# Mutations in a minibinder against a Pseudomonas fimbrial protein

The binder covers a largely nonpolar patch of a Pseudomonas fimbrial protein, where β-strands meet loops containing several prolines. It is a helical minibinder of 66 residues. Every structure here is a model, and every effect on binding is calculated rather than measured.

Target sequence: MKKSLIAFATLAALSASAMHAQASDGTINFNGKVQDVTCTIKINGAGTGDGTVTLPTVSKTSLAGVGTTGGDTTFTIDLSGCTGSEVSGNPGVAVFFEPGANVTSQGRLKNIGSGAPEVDLAIFRNGSALQLGAAPASAFTNISGTGASMPFTVKYYSNSATPSAGEVKSSVTYSIVYP

Starting binder sequence: SEERKLKMLMAIALAKVVVRRMKKGEPTEGTEKALEDYVLKNLNEEEQEYFRRKYEEMKEEMRRSQ

Co-folded model of the target and the binder:
């Protein structure tokens, strides 16, 4: 259970404080993997490489129309303590959001929550939508000293002129790509 | 050129992800498709041949380390 458990500074399990119970309409879970020679990975500067990003509640009318987005929510994938790598900051690293059950052919995340089946999640980097499940399109991010911080934005993405209300949840696994 | 070098480095890096998944017994078909699509789109014929040799070497090295 994410919220009620205290394995660490960030608790596993879901049932955290009442603030997470503010009935957020969307949540993305992230899973990461670290190679033998690696960095410590954190999401939003905290916890482990597994993290939760919560989007704000938006009205269904704000998502009326195919291709309409909303609920823009920034998160970072943060690397620190990078050691033992022949990748000494040049050319750096990239994030590969891996193919998986929730990754659509359009490179978005399908909703696995209850309701709102027409609403996907899209991830953006540097103002451009990512094709999740494909190789990173952009150049590597340099490691500065022993770390890097890579910002992304997740958004609701509507596939309907009249999307349904409901809960939006999805997940994607990722790897840090070292050259 | 630097652009060509970075594309080859990306292909090699993706191959490492595939091999890591193979070592762990995780599914690879989606990741292999992502690698194949990248290689076909971004590398010329000569670079693709070089890449395939390196990729086979990585897979052989993985098998020997098991």
């Amino acid at each position: 259970m994410k919220k009620s458990l205290i394995a660490f500074a960030t608790l596993a399990a879901l049932s955290a404080s009442a603030m997470h119970a503010q009935a957020s309409d969307g949540t993305i879970n992230f899973n990461g993997k670290v190679q033998d020679v690696t960095c410590t990975i954190k999401i939003n500067g905290a916890g482990t490489g597994d993290g939760t990003v919560t989007l704000p509640t938006v009205s269904k009318t704000s998502l009326a129309g195919v291709g309409t987005t909303g609920g823009d929510t920034t998160f970072t994938i943060d690397l620190s303590g990078c050691t033992g790598s022949e990748v000494s900051g040049n050319p750096g690293v990239a994030v590969f959001f891996e193919p998986g059950a929730n990754v659509t052919s359009q490179g978005r995340l399908k909703n696995i929550g209850s309701g709102a089946p027409e609403v996907d999640l899209a991830i953006f980097r540097n103002g451009s939508a990512l094709q999740l499940g494909a190789a990173p399109a952009s150049a590597f991010t340099n490691i500065s000293g022993t770390g890097a911080s890579m910002p992304f934005t997740v958004k609701y993405y509507s596939n309907s002129a009249t999307p349904s209300a409901g809960e939006v949840k999805s997940s994607v696994t990722y790897s840090i790509v070292y050259p | 050129s630097e652009e060509r070098k970075l594309k080859m480095l990306m292909a090699i890096a993706l191959a490492k992800v595939v091999v890591r998944r193979m070592k762990k017994g995780e599914p690879t078909e989606g990741t292999e498709k992502a690698l194949e699509d990248y290689v076909l789109k971004n590398l010329n014929e000569e670079e693709q041949e070089y890449f395939r040799r390196k990729y086979e070497e990585m897979k052989e090295e993985m098998r020997r380390s098991q």

The target's strands contribute Phe96, Ser175 and Val177, and its loops include Pro91, Glu98, Ala135, Pro136, Phe140, Tyr178 and Pro179. The binder meets this surface with Leu6, Leu9, Met10, Leu14, Val17 and Arg21 from helix 1, and with Thr31, Ala34 and Tyr38 from helix 2. Each round mutates the running best, initially the starting design, and is compared with it.

## Round 1: alanine 34 to phenylalanine

Binder Ala34, in helix 2, rests against target Phe96. With phenylalanine in its place, predicted binding is greatly reduced. No reliable complex emerges, probably because a space that fits a methyl group cannot hold an aromatic ring. The mutation is dropped.

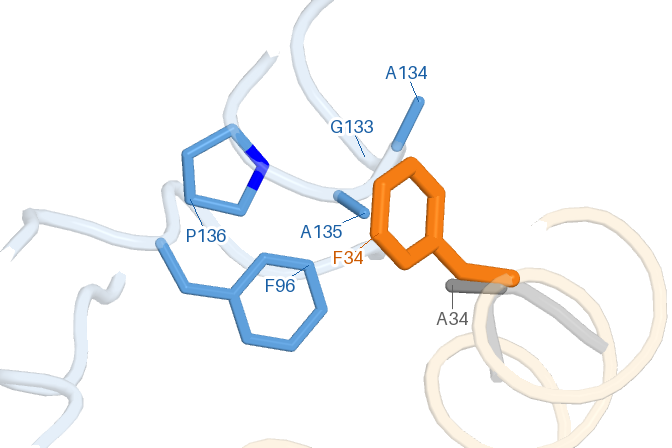
Alanine 34 to phenylalanine, overlaid on the earlier pose near target Phe96 and Ala135, with the old side chain gray, the new one orange and target residues blue. Here and below, any dashes link polar atoms that lie close in one sampled model; the discussion ignores those that don't recur across predictions.

## Round 2: tyrosine 38 to aspartate

Tyr38, a turn further along binder helix 2, covers target Ala135. Aspartate sharply reduces predicted binding and is rejected. The binder's placement becomes uncertain, and a short, charged side chain is likely a poor substitute for a ring over nonpolar surface.

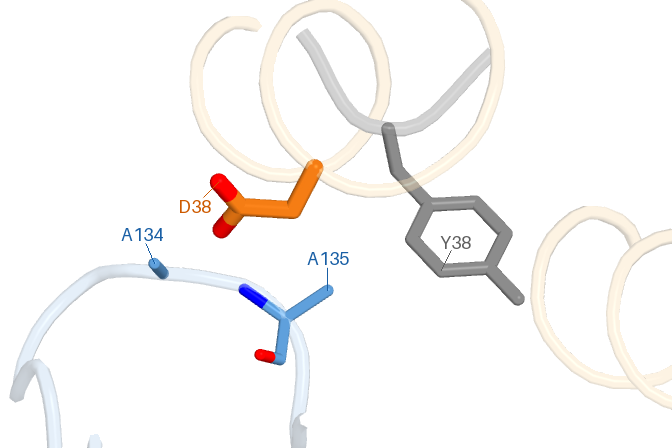
Tyrosine 38 to aspartate, overlaid on the earlier pose beside target Ala134 and Ala135.

## Round 3: alanine 13 to isoleucine

In helix 1, binder Ala13 only grazes target Val177, Tyr178 and Pro179. Predicted binding is greatly reduced with isoleucine, so alanine stays. The model finds no dependable arrangement, which suggests that the light contact marks a tight gap with little room to fill.

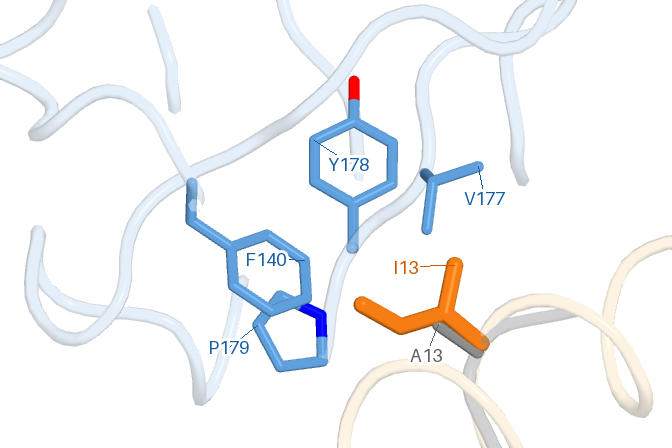
Alanine 13 to isoleucine, overlaid on the earlier pose near target Val177, Tyr178 and Pro179.

## Round 4: leucine 6 to valine

Binder Leu6, early in helix 1, lies against target Pro91 and Phe140. Valine leaves predicted binding essentially unchanged and is not adopted. The shorter side chain reaches Phe140 but not Pro91, so the latter contact appears to contribute little from this position.

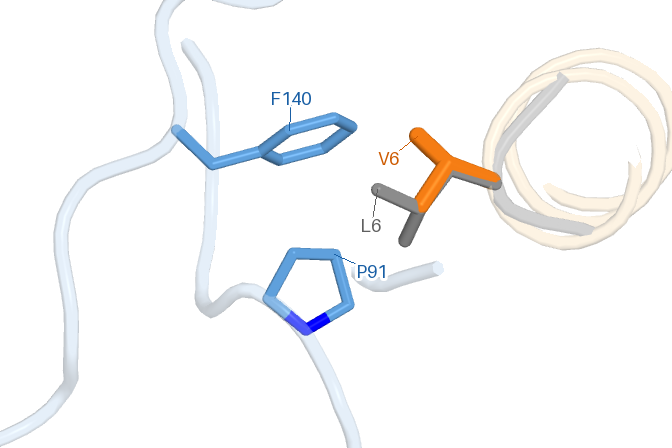
Leucine 6 to valine near target Pro91 and Phe140, with the old binder overlaid on the new pose.

## Round 5: leucine 14 to arginine

Binder Leu14 sits midway along helix 1, touching target Phe96 and Ala135. Arginine brings a large reduction in predicted binding and is discarded. No convincing pose remains, plausibly because a long, charged side chain is costly to bury between nonpolar partners.

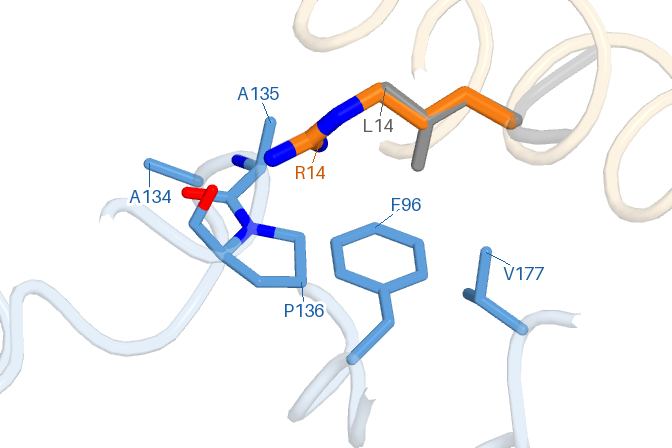
Leucine 14 to arginine, overlaid on the earlier pose near target Phe96, Ala135 and Val177.

## Round 6: alanine 34 to leucine

Leucine replaces the binder's Ala34, which faces the ring of target Phe96. Predicted binding is greatly reduced, and alanine is retained. As with phenylalanine, the binder cannot be placed reliably. An aliphatic and an aromatic replacement fare alike, pointing to size as the likely problem.

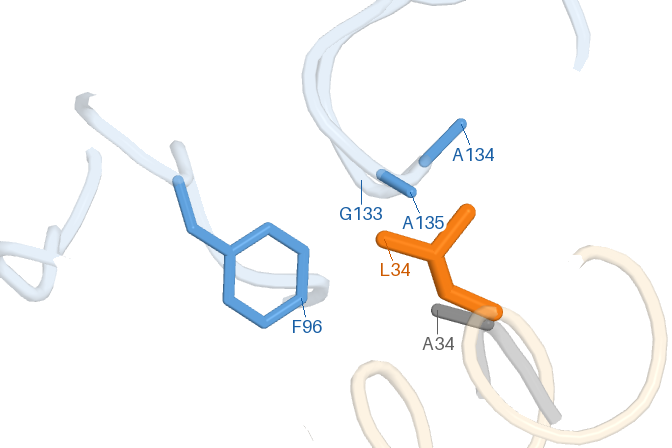
Alanine 34 to leucine, overlaid on the earlier pose near target Phe96, Gly133 and Ala135.

## Round 7: glutamate 26 to aspartate

Binder Glu26 lies in the loop between helices 1 and 2 and has no consistent partner on the target. With aspartate, predicted binding is about the same, and the starting design remains the running best. Asp26 also lacks a steady contact, which probably explains why shortening this acidic side chain matters little.

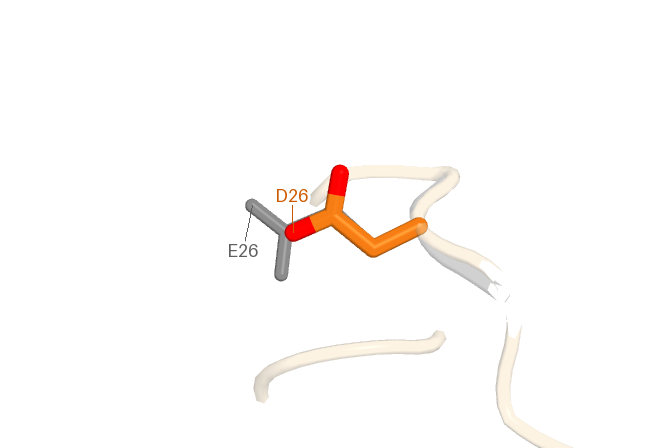
Glutamate 26 to aspartate, with the old binder overlaid on the new pose and no target residue near enough to draw.

## Round 8: leucine 14 to tyrosine, threonine 31 to arginine and tyrosine 38 to tryptophan

Binder Leu14 touches target Phe96 and Ala135, while binder Thr31 touches Phe96 and binder Tyr38 touches Ala135. Changing them to tyrosine, arginine and tryptophan, respectively, strongly reduces predicted binding, and none is kept. The complex has no well-defined geometry. Three larger side chains may overcrowd this patch, although no single mutation can be blamed.

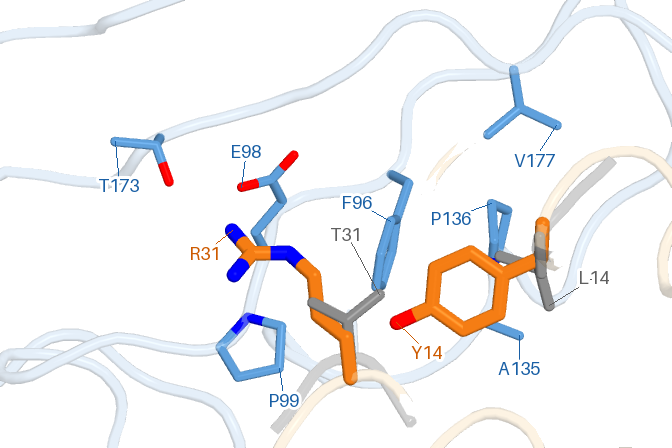
Leucine 14 to tyrosine and threonine 31 to arginine, overlaid on the earlier pose near target Phe96, Glu98 and Ala135.

## Round 9: lysine 5 to arginine

Binder Lys5, near the start of helix 1, makes no lasting contact with the target. Arginine improves predicted binding, and this variant becomes the running best. Arg5 donates a hydrogen bond to the backbone of target Gly89, and binder Leu9 gains contact with target Phe140. The guanidinium group, with its longer reach and additional donors, may secure this end of the helix.

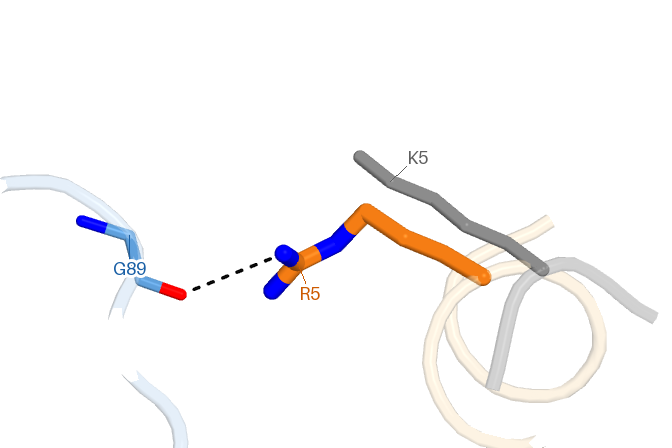
Lysine 5 to arginine beside target Gly89.

## Round 10: alanine 13 to glycine

In the running best, binder Ala13 presses against target Val177. Predicted binding is improved with glycine, which is carried forward alongside Arg5. Gly13 only skims target Val177, Tyr178 and Pro179, while binder Leu6 picks up the contact with target Phe140 also seen in the starting design. Glycine usually costs helix stability, but removing the methyl group may let this helix seat more closely.

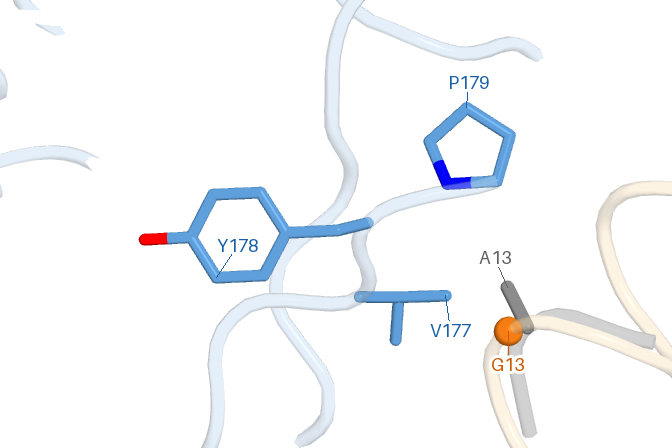
Alanine 13 to glycine opposite target Val177, Tyr178 and Pro179.

## Round 11: arginine 20 to phenylalanine

Binder Arg20, late in helix 1, brushes target Ser175. Phenylalanine leaves predicted binding effectively unchanged, so arginine stays. Phe20 meets target Gln35, binder Lys16 hydrogen-bonds to the backbone of target Tyr178, and binder Thr31 touches target Glu98. The contacts do not explain why these additions bring no benefit.

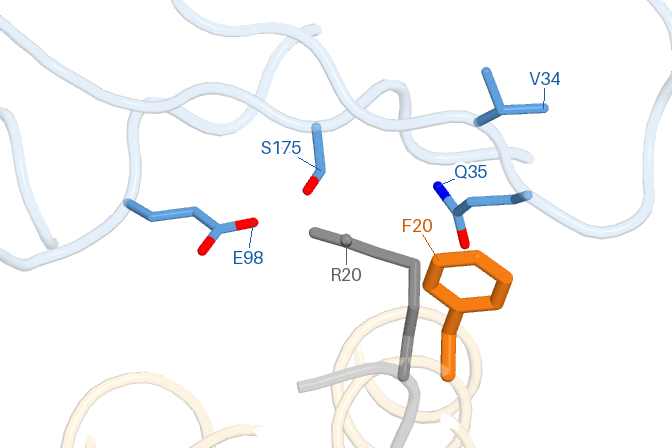
Arginine 20 to phenylalanine near target Gln35, Glu98 and Ser175.

## Round 12: tyrosine 38 to arginine

Arginine replaces the binder's Tyr38, whose ring lies on target Ala135. Predicted binding is reduced, and tyrosine is retained. Arg38 still lies on Ala135 and hydrogen-bonds to the target backbone at Ala135 and Pro136, while binder Leu14 gains contact with Pro136. These bonds may not repay the cost of partly burying a charge. Arginine's long chain does preserve some packing, perhaps explaining a milder loss than with aspartate.

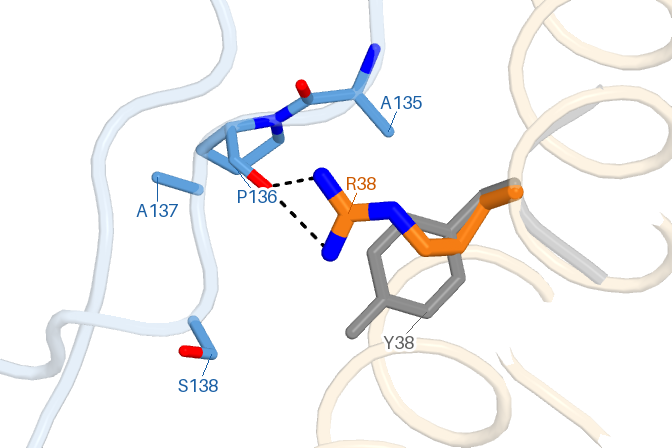
Tyrosine 38 to arginine near target Ala135 and Pro136, with the old binder overlaid on the new pose.

## Round 13: glycine 13 to asparagine

Binder Gly13 makes only glancing contact with target Val177, Tyr178 and Pro179. Asparagine greatly reduces predicted binding, so glycine stays. Asn13 touches target Tyr178 and hydrogen-bonds to its backbone, but the binder shifts. Although binder Met10 gains target Val177, binder Arg5, Leu6 and Leu9 lose target Gly89, Phe140 and Pro91, respectively. Together with the isoleucine and glycine results, this suggests that bulk here pushes helix 1 out of position.

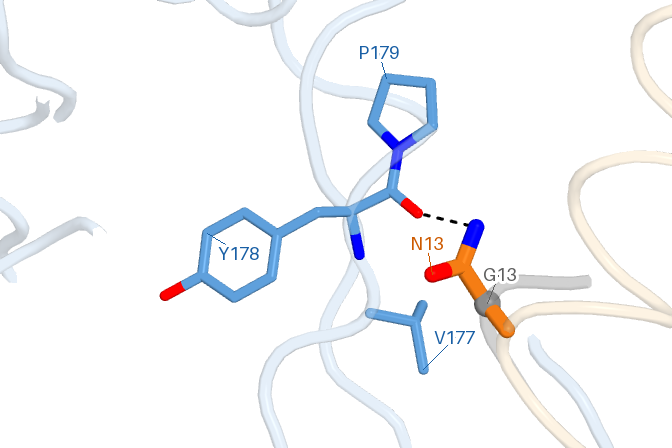
Glycine 13 to asparagine beside target Val177, Tyr178 and Pro179.

## Round 14: leucine 14 to arginine

Binder Leu14, still against target Phe96 and Ala135, becomes arginine in a design that now carries Arg5 and Gly13. Predicted binding is again greatly reduced, and leucine is kept. As in round 5, no trustworthy pose results, so the changes elsewhere apparently do not compensate for a bulky charge at this nonpolar site.

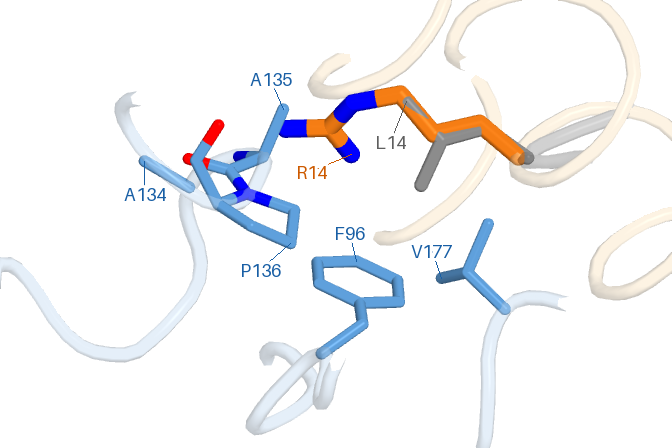
Leucine 14 to arginine, overlaid on the earlier pose near target Phe96, Ala135 and Pro136.

## Round 15: valine 17 to isoleucine, arginine 21 to lysine and lysine 41 to alanine

In binder helix 1, Val17 touches target Phe96 and Ser175, and Arg21 forms a salt bridge with target Glu98. Binder Lys41, in helix 2, has no steady target contact. With isoleucine, lysine and alanine in their respective places, predicted binding is improved, and all three mutations enter the running best.

Ile17 keeps both of valine's partners and adds target Val177, which binder Met10 now also reaches. Lys21 preserves the salt bridge, and Ala41 has no regular partner. Fuller packing around Val177 is a plausible cause, but the mutations are not tested separately.

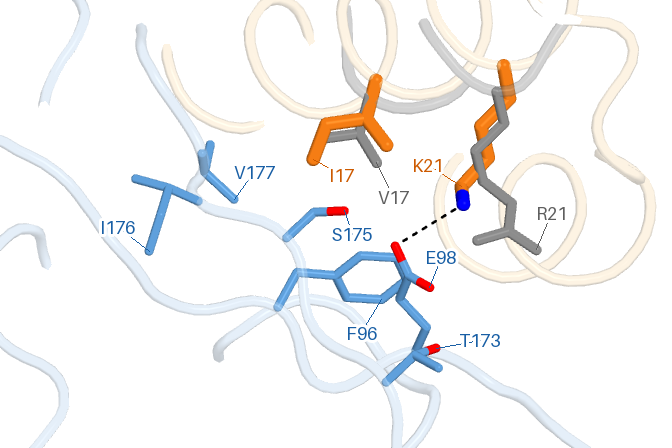
Valine 17 to isoleucine and arginine 21 to lysine near target Phe96, Glu98, Ser175 and Val177.

## The resulting design

The overall best is the round 15 variant, carrying Arg5, Gly13, Ile17, Lys21 and Ala41. Its predicted binding is greatly improved over the starting design, and its interface is modelled with confidence.

Final binder sequence: SEERRLKMLMAIGLAKIVVRKMKKGEPTEGTEKALEDYVLANLNEEEQEYFRRKYEEMKEEMRRSQ

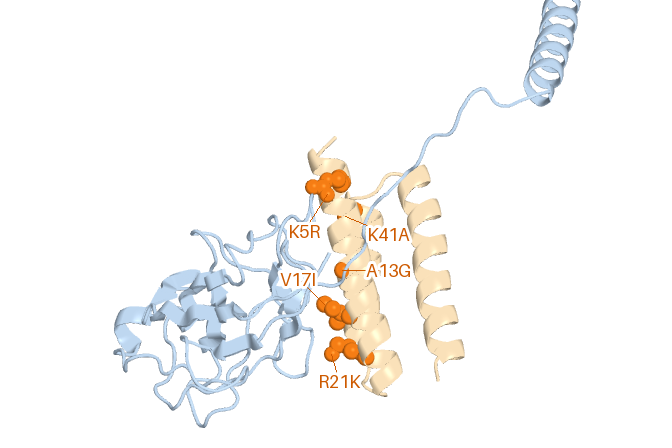
The whole final complex, with the target pale blue, the binder pale orange and side chains that differ from the start as orange spheres.

## What this target wants from a binder

The predictions favor a nonpolar face along binder helix 1. Its Leu6, Leu9 and Met10 together cover target Pro91, Pro136, Phe140, Val177 and Pro179, and valine is tolerated at position 6. Binder Leu14 and Ile17 join Thr31 and Ala34 of helix 2 around target Phe96, while the ring of binder Tyr38 covers target Ala135. Small residues are preferred where the fit appears tight: glycine at binder position 13 and alanine at 34.

Polar contacts border this core. Binder Arg5 and Lys16 hydrogen-bond to the target backbone at Gly89 and Pro179, respectively, and either arginine or lysine at binder position 21 pairs with target Glu98.

The predictions disfavor bulk at binder positions 13 and 34, arginine at 14, either charge at 38, and enlarging 14, 31 and 38 together. Added hydrogen bonds do not appear to help when they displace the helix or come at the expense of a well-placed ring.